# Design review: a minibinder for a Mor transcription activator family protein

The target is a Mor transcription activator family protein from Desulfobacteraceae, and the sequence used here may represent a single domain of it.

Target sequence: MSQWDEIEIDDLEGDMIDIAETIGLSAAKKLLTVFGGESIYIPKPESVIRSLRDRKIYQEFKNDNYRQLAARYNLTTRQIRAIIKEQRSRNPKSGFHEQELF

The binder is a 77-residue minibinder that meets the target with three helices.

Starting binder sequence: SLSKEERQALAIELFNEMLERMKKVASKAKSREEKEREIAKVASIMVAVIENAMDPEAKEKYTEKLIEAVDKLLSQQ

Co-folded model of the target and the binder:
Amino acid sequence: MSQWDEIEIDDLEGDMIDIAETIGLSAAKKLLTVFGGESIYIPKPESVIRSLRDRKIYQEFKNDNYRQLAARYNLTTRQIRAIIKEQRSRNPKSGFHEQELF
Amino acid sequence: SLSKEERQALAIELFNEMLERMKKVASKAKSREEKEREIAKVASIMVAVIENAMDPEAKEKYTEKLIEAVDKLLSQQ
């Protein structure tokens, strides 16, 4: 019997109650099975959408299309250049072995 | 207790379950602001699962799946 099979919702910290409300109880129990006893960082929701946008911008970047991306995403070319610079340091297009999320 | 392979397999099951949950909360949202907020809450946990329970190849695959799913849901009314 795993230690997580014995945990009730009422025995959880408030963070796990919020997680169960967010992803459902079944998924929350799987989360505990995968990560129980570990400390993991869950990024702030308000920053996640922007981070995924920036990753998509980097995926679409080719042939120095800074102006096209600026128009597409309603950003300045300066902002697009900054996004590309940061994404390149995290995920060089020459390799995927150094890729990091956020 | 879990082997590396068992942990990743369970993480993938968890990702897929959360993906379905994200679609559900997006479809029930009553405003664009609520839709973005509810998607972001689920996606935040999905990112944590990818980063902490998947090997480099799986991280790339499931990050792309997450990006595609979020983009699709936010592009629909």

The site is largely helical. Binder helix 1 lies along the target stretch from E21 to E38, which mixes nonpolar and charged side chains. Helix 2 covers hydrophobic target residues including I23, F35, I42, P43 and P45, and reaches L101 and F102 in the target's tail. Helix 3 faces target I49 and L52 and the more polar R55, K56 and Q59.

All structures and outcomes here are computed, and no statement about binding has been checked by experiment. Each variant makes one substitution in the parent sequence, meaning the best binder design up to that point.

## S44M

Binder S44, in helix 2, hydrogen-bonds to the backbone of target P43 and rests against P43 and P45. With methionine in its place, the variant ranks lower than the parent sequence.

Methionine touches the whole target segment from I42 to P45 but cannot supply the hydrogen bond. Binder R7 also loses its hold on target V34. The wider nonpolar contact apparently fails to compensate, and serine stays.

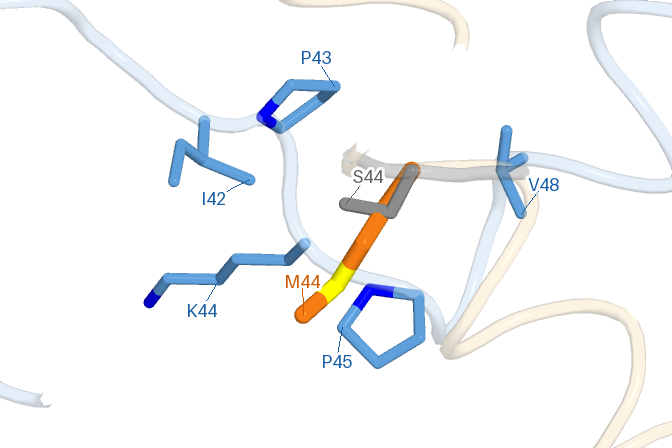
S44M beside target I42, P43, K44, P45 and V48, with the old side chain in gray, the new one in orange and target residues in blue. The close-ups each come from a single predicted structure, whose polar contacts are dashed; some don't hold up in repeat predictions, and the text doesn't count them.

## S44I

The same serine, with its bond to the target P43 backbone, now becomes isoleucine. The modelled interaction gets much weaker.

Isoleucine contacts target V48 in place of the prolines, and binder A40 and K41 both lose target P45. Together, the methionine and isoleucine results suggest that a small hydrogen-bonding residue lets helix 2 sit close to the target, and that branching near the backbone is especially awkward here.

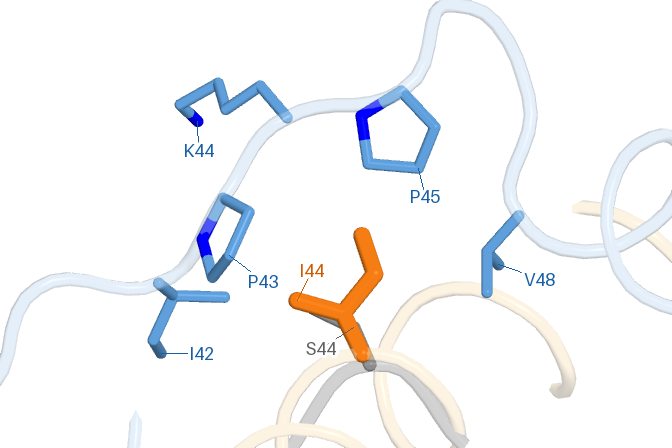
S44I with target residues I42 to P45 and V48.

## A40N

Asparagine replaces binder A40, a helix 2 residue whose methyl group lies against target P45 and I49. This variant is expected to be a weaker binder and is set aside.

The asparagine keeps both neighbors and adds hydrogen bonds to their backbone, so the contacts alone do not explain the decline. One possibility is that stripping water from an amide in this nonpolar spot costs more than the bonds return.

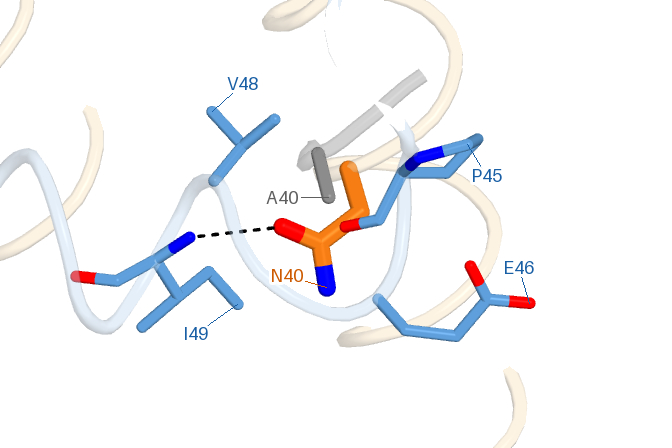
A40N near target P45, E46, V48 and I49.

## E13Q

In helix 1, binder E13 only grazes target K30. Exchanging it for glutamine leaves the ranking essentially unchanged, and the parent sequence is kept.

Glutamine is just as peripheral, while binder E17 gains side-chain contact with target K30. The charge at position 13 seems to matter little, perhaps because E17 already pairs with that lysine.

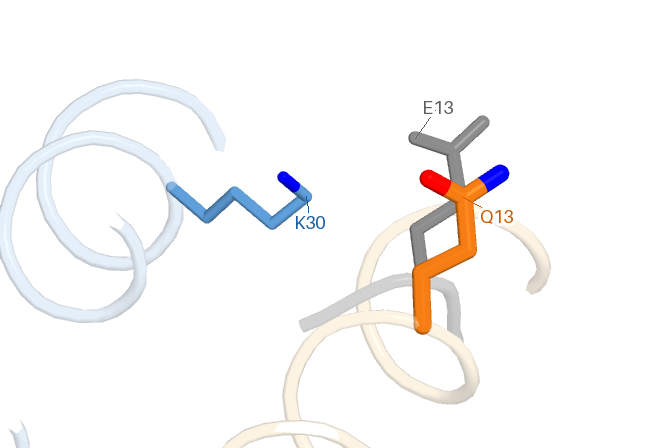
E13Q and target K30.

## L14V

Binder L14 reaches from helix 1 to target A27, K30 and L31, and here it is shortened to valine. By the score, the variant is about level with the parent sequence, so leucine remains.

Valine retains only target K30, which also gains a salt bridge from binder E13 and contact with binder E17. Those gains may offset the lost packing, or leucine's full reach may be unnecessary.

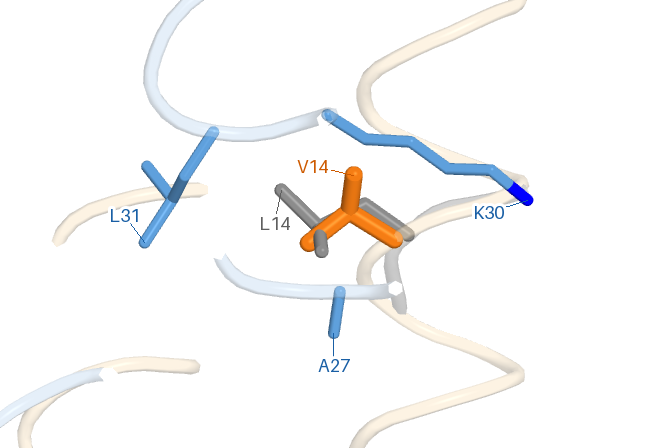
L14V facing target A27, K30 and L31.

## I45V

This substitution trims a carbon from binder I45, which sits in helix 2 against target I19, T22 and I23. The modelled interaction holds roughly steady, and the change is not adopted.

Valine keeps target I23 and trades the others for L31. This hydrophobic patch appears to accommodate either branched side chain.

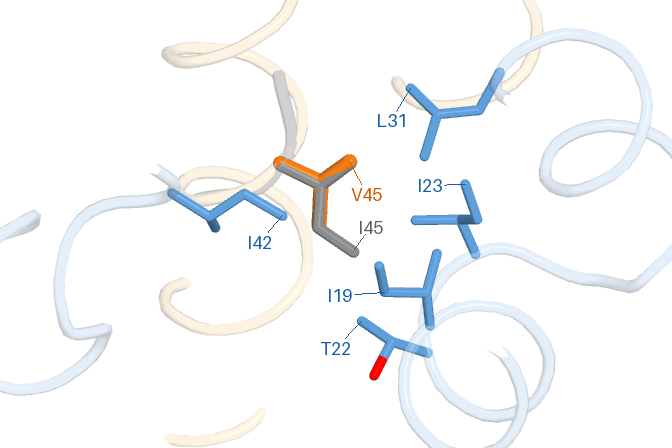
I45V among target I19, T22, I23, L31 and I42.

## E64N

Binder E64, in helix 3, forms a hydrogen bond with target Q59. Asparagine, which is shorter and neutral, gives a variant that ranks about the same as the parent sequence.

The bond to target Q59 survives, suggesting that it does not require a negative charge.

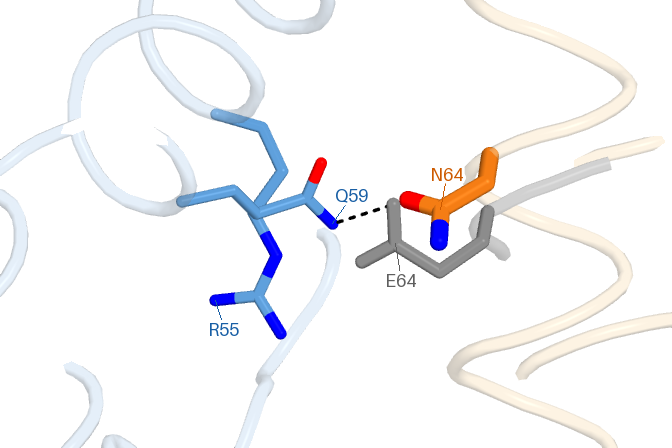
E64N beside target R55 and Q59.

## E64D

Aspartate shortens the same glutamate, the partner of target Q59, while keeping its charge. Predicted binding is about unchanged, and the starting design remains the parent sequence.

Aspartate also hydrogen-bonds to target Q59, so a shorter reach seems tolerable without offering an advantage.

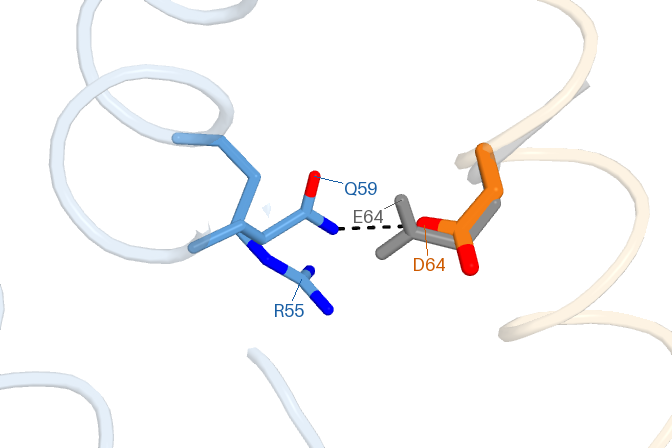
E64D beside target R55 and Q59.

## E64Q

Glutamine preserves the length of binder E64 but presents a neutral amide where the acid bonds to target Q59. The variant ranks higher and becomes the parent sequence.

The hydrogen bond persists, and binder E36 gains contact with target I49. Since every residue tried at position 64 makes that bond, its presence cannot explain the gain. Neutrality alone is also insufficient, given asparagine. An amide at this length may allow a better fit, although the contacts leave the cause uncertain.

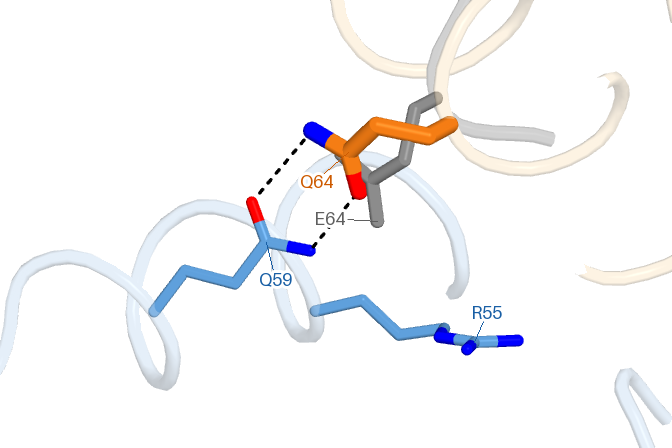
E64Q beside target R55 and Q59.

## R7F

Binder R7, in helix 1, hydrogen-bonds to the backbone of target V34, lies along V34 and F35, and forms a salt bridge with target E38. A phenylalanine here is inferior by the score.

Only nonpolar contact with target V34 remains, and binder L2 loses target T33. Arginine probably suits this edge because its aliphatic stem covers hydrophobic surface while its charged tip serves polar partners.

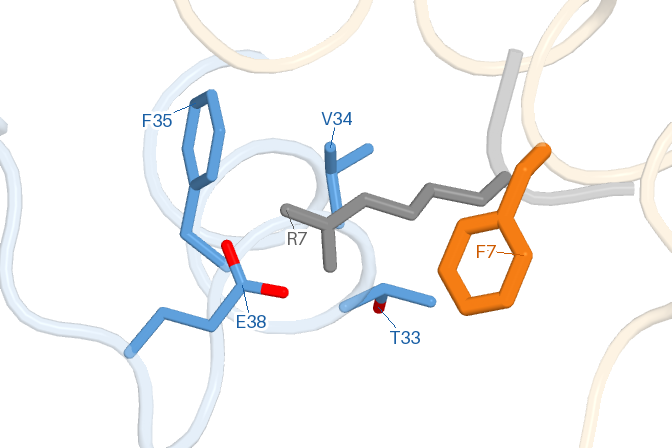
R7F with target T33, V34, F35 and E38.

## E60L

Leucine takes the place of binder E60, a helix 3 residue with no persistent target partner. The ranking scarcely moves, and the substitution is not carried forward.

The leucine reaches target F96, and binder T63 picks up target L101. These additions near the target's C terminus bring no evident benefit, possibly because the tail is flexible.

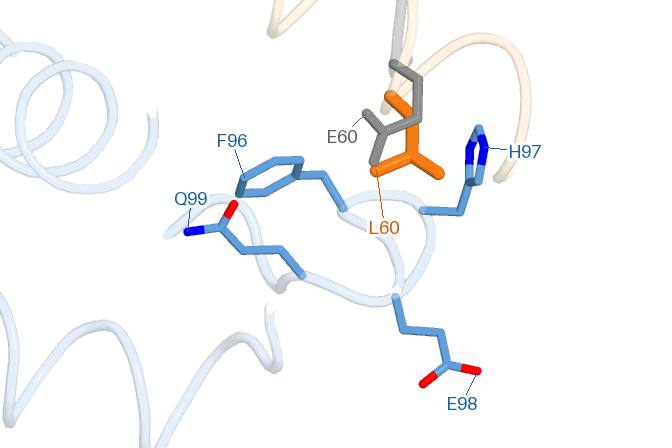
E60L near target F96, H97, E98 and Q99.

## L14Y

Tyrosine puts an aromatic ring and a hydroxyl where binder L14 meets target A27, K30 and L31. The result is expected to be a much weaker binder.

Tyrosine touches target K30 and L31 but not A27. Binder L10 loses target K30 and T33, and binder E17 loses target A27, although binder E13 gains a salt bridge to K30. Since the smaller valine is tolerated, excess bulk disturbing the seating of helix 1 is the likely problem.

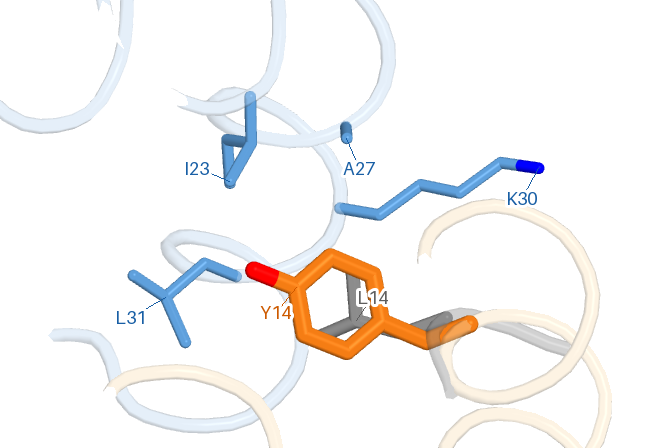
L14Y among target I23, A27, K30 and L31.

## I67K

In the parent sequence, binder I67 of helix 3 leans on target R55 and K56. When it becomes lysine, the modelled interaction gets weaker.

That packing disappears, and the new positive charge sits close to target R55. Binder Q64 loses its bond to target Q59, and binder E36 loses target I49. Repulsion plausibly unsettles a region where isoleucine can cover the nonpolar stems of the basic side chains.

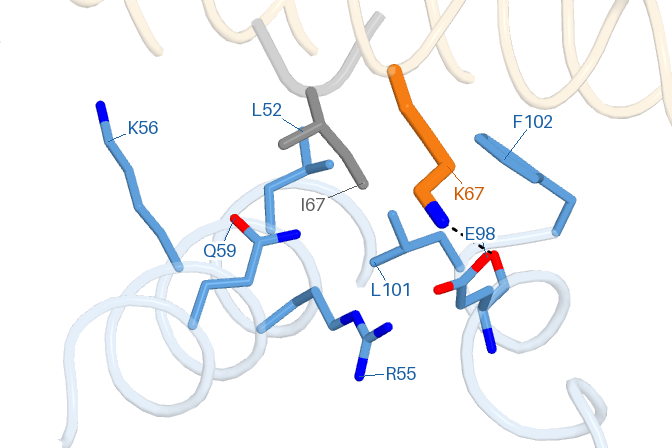
I67K with target L52, R55, K56 and Q59 and tail residues E98, L101 and F102.

## L14P

Proline is next at binder position 14, where leucine contacts target A27, K30 and L31. This variant ranks below the parent sequence.

Proline touches the same residues, binder V49 gains target L31, and binder E13 pairs with target K30. However, binder L10 loses target K30 and T33, as it does with tyrosine but not valine. Proline lacks the backbone NH that a helix relies on, so it may disturb helix 1 through its backbone geometry.

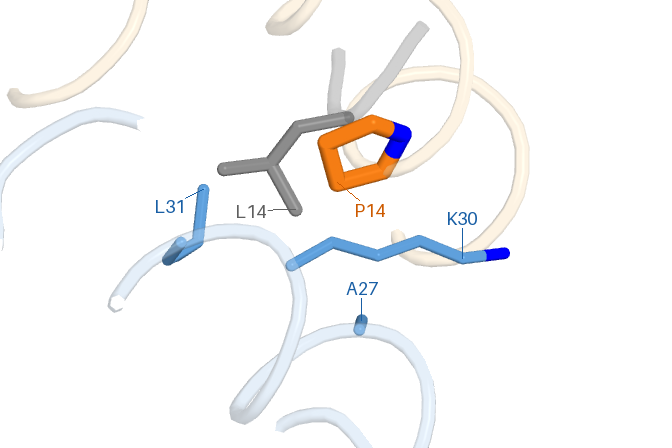
L14P facing target A27, K30 and L31.

## M18K

Binder M18, in helix 1, makes nonpolar contact with target I23. Substituting lysine yields a variant that is far inferior by the score.

Lysine touches target I23 and A27 and hydrogen-bonds to the I23 backbone, while binder E13 gains a salt bridge with target K30. Yet binder L10, E17 and R21 lose contact with target K30, A27 and I23, respectively. The likely cost is a charge placed in hydrophobic surroundings, for which a backbone bond is poor compensation.

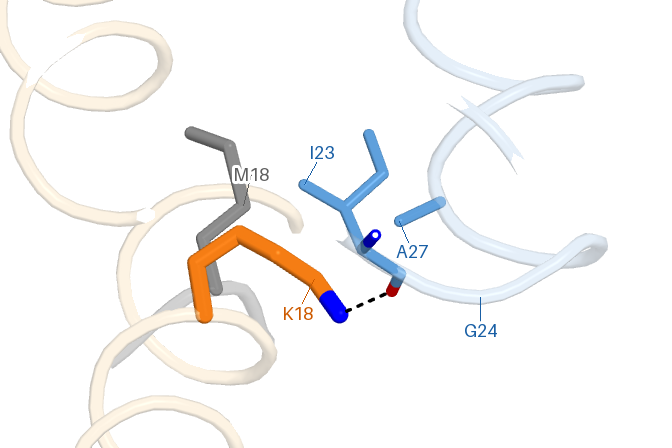
M18K near target I23, G24 and A27.

## E68D

Binder E68, in helix 3, makes only glancing contact with target K56 and Q59. On shortening it to aspartate, the modelled interaction gets stronger, and E68D joins E64Q in the parent sequence.

Aspartate forms a salt bridge with target K56, and binder D71 gains a hydrogen bond to target Y73. The charge is unchanged, so the benefit probably comes from where the shorter side chain holds its carboxylate.

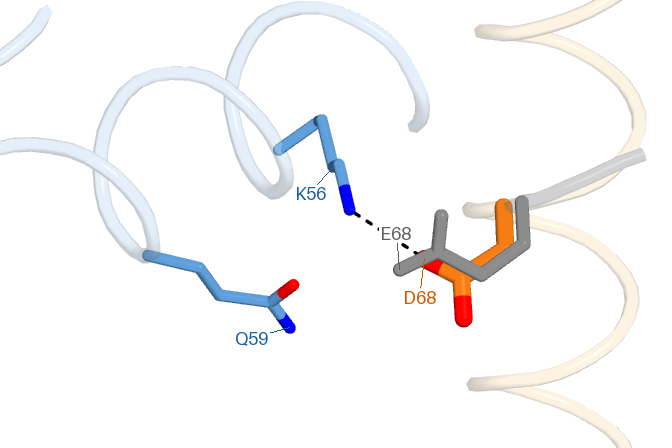
E68D beside target K56 and Q59.

## L66R

Arginine replaces binder L66, which lies in helix 3 against target L52. The variant ranks far lower.

Arginine gives up target L52 and merely brushes V48. Binder Q64, I67 and E17 lose interactions with target Q59, K56 and S26, respectively, and new contacts with target K30 and P45 do not make up the difference. A long charged residue seems unable to fill this hydrophobic position and may displace its helix 3 neighbors.

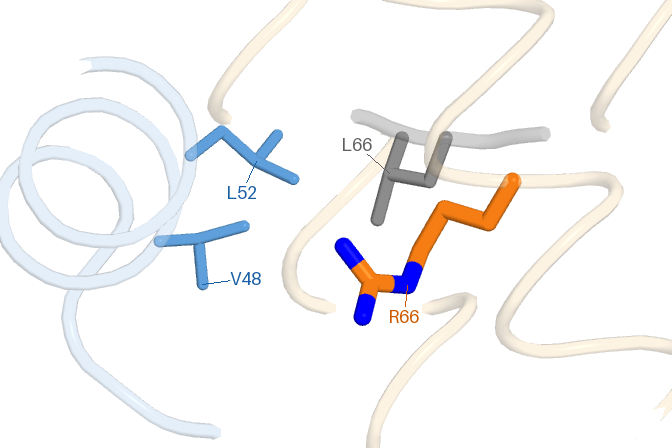
L66R with target V48 and L52.

## E60K

Lysine reverses the charge of binder E60, which has no lasting contact with the target. Expected binding is much the same, and the parent sequence stands.

Lysine finds no stable partner either. With leucine also making little difference, this position appears permissive.

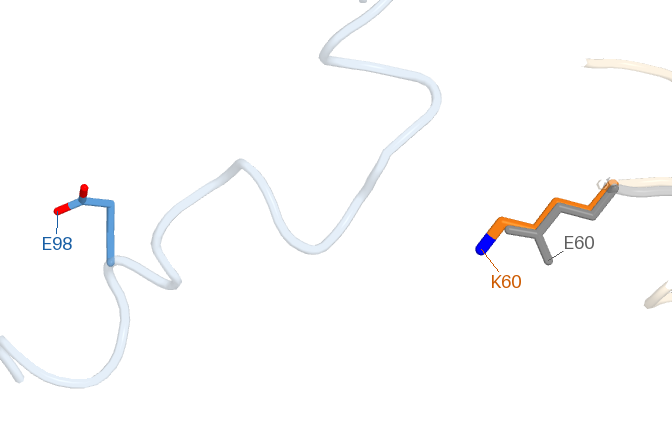
E60K near target E98.

## The resulting design: E64Q and E68D

The best design overall carries E64Q and E68D, both in helix 3. It ranks far higher than the starting design, and its interface is predicted with confidence.

Final binder sequence: SLSKEERQALAIELFNEMLERMKKVASKAKSREEKEREIAKVASIMVAVIENAMDPEAKEKYTQKLIDAVDKLLSQQ

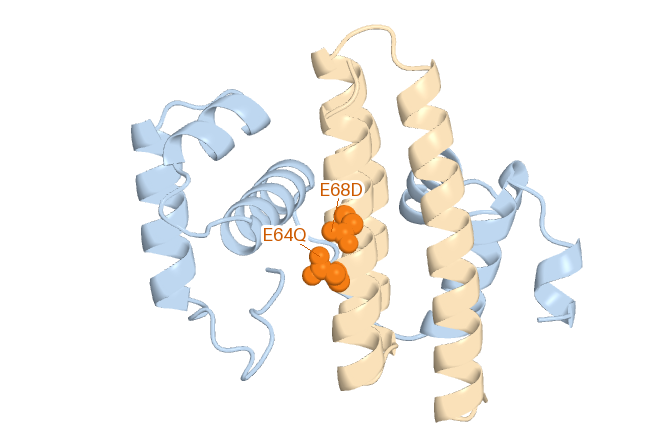
The final complex, with the target in pale blue, the binder in pale orange and the side chains from E64Q and E68D as orange spheres.

## What this target wants from a binder

The predictions favor a hydrophobic center with well-placed polar residues around it. Binder M18 and L66 should stay nonpolar against target I23 and L52, since the positive charges tried there are very costly. Binder I67 suits target R55 and K56 better than lysine does. Binder positions 14 and 45 take moderate aliphatic side chains, with valine tolerated at each, while tyrosine and proline are best avoided at 14.

Where helix 2 passes target P43 and P45, the models prefer small residues: alanine at binder position 40 and a hydrogen-bonding serine at 44. Larger replacements rank lower even when they add contacts.

At the margins, the predictions favor binder R7 for the target V34 backbone and E38, binder Q64 for target Q59, and binder D68 for target K56. Side-chain length appears to matter at 64 and 68, whereas binder positions 13 and 60 are insensitive to the substitutions tried. The favored pattern keeps bulk and positive charge out of the close nonpolar contacts and matches the reach of polar side chains to target K56 and Q59.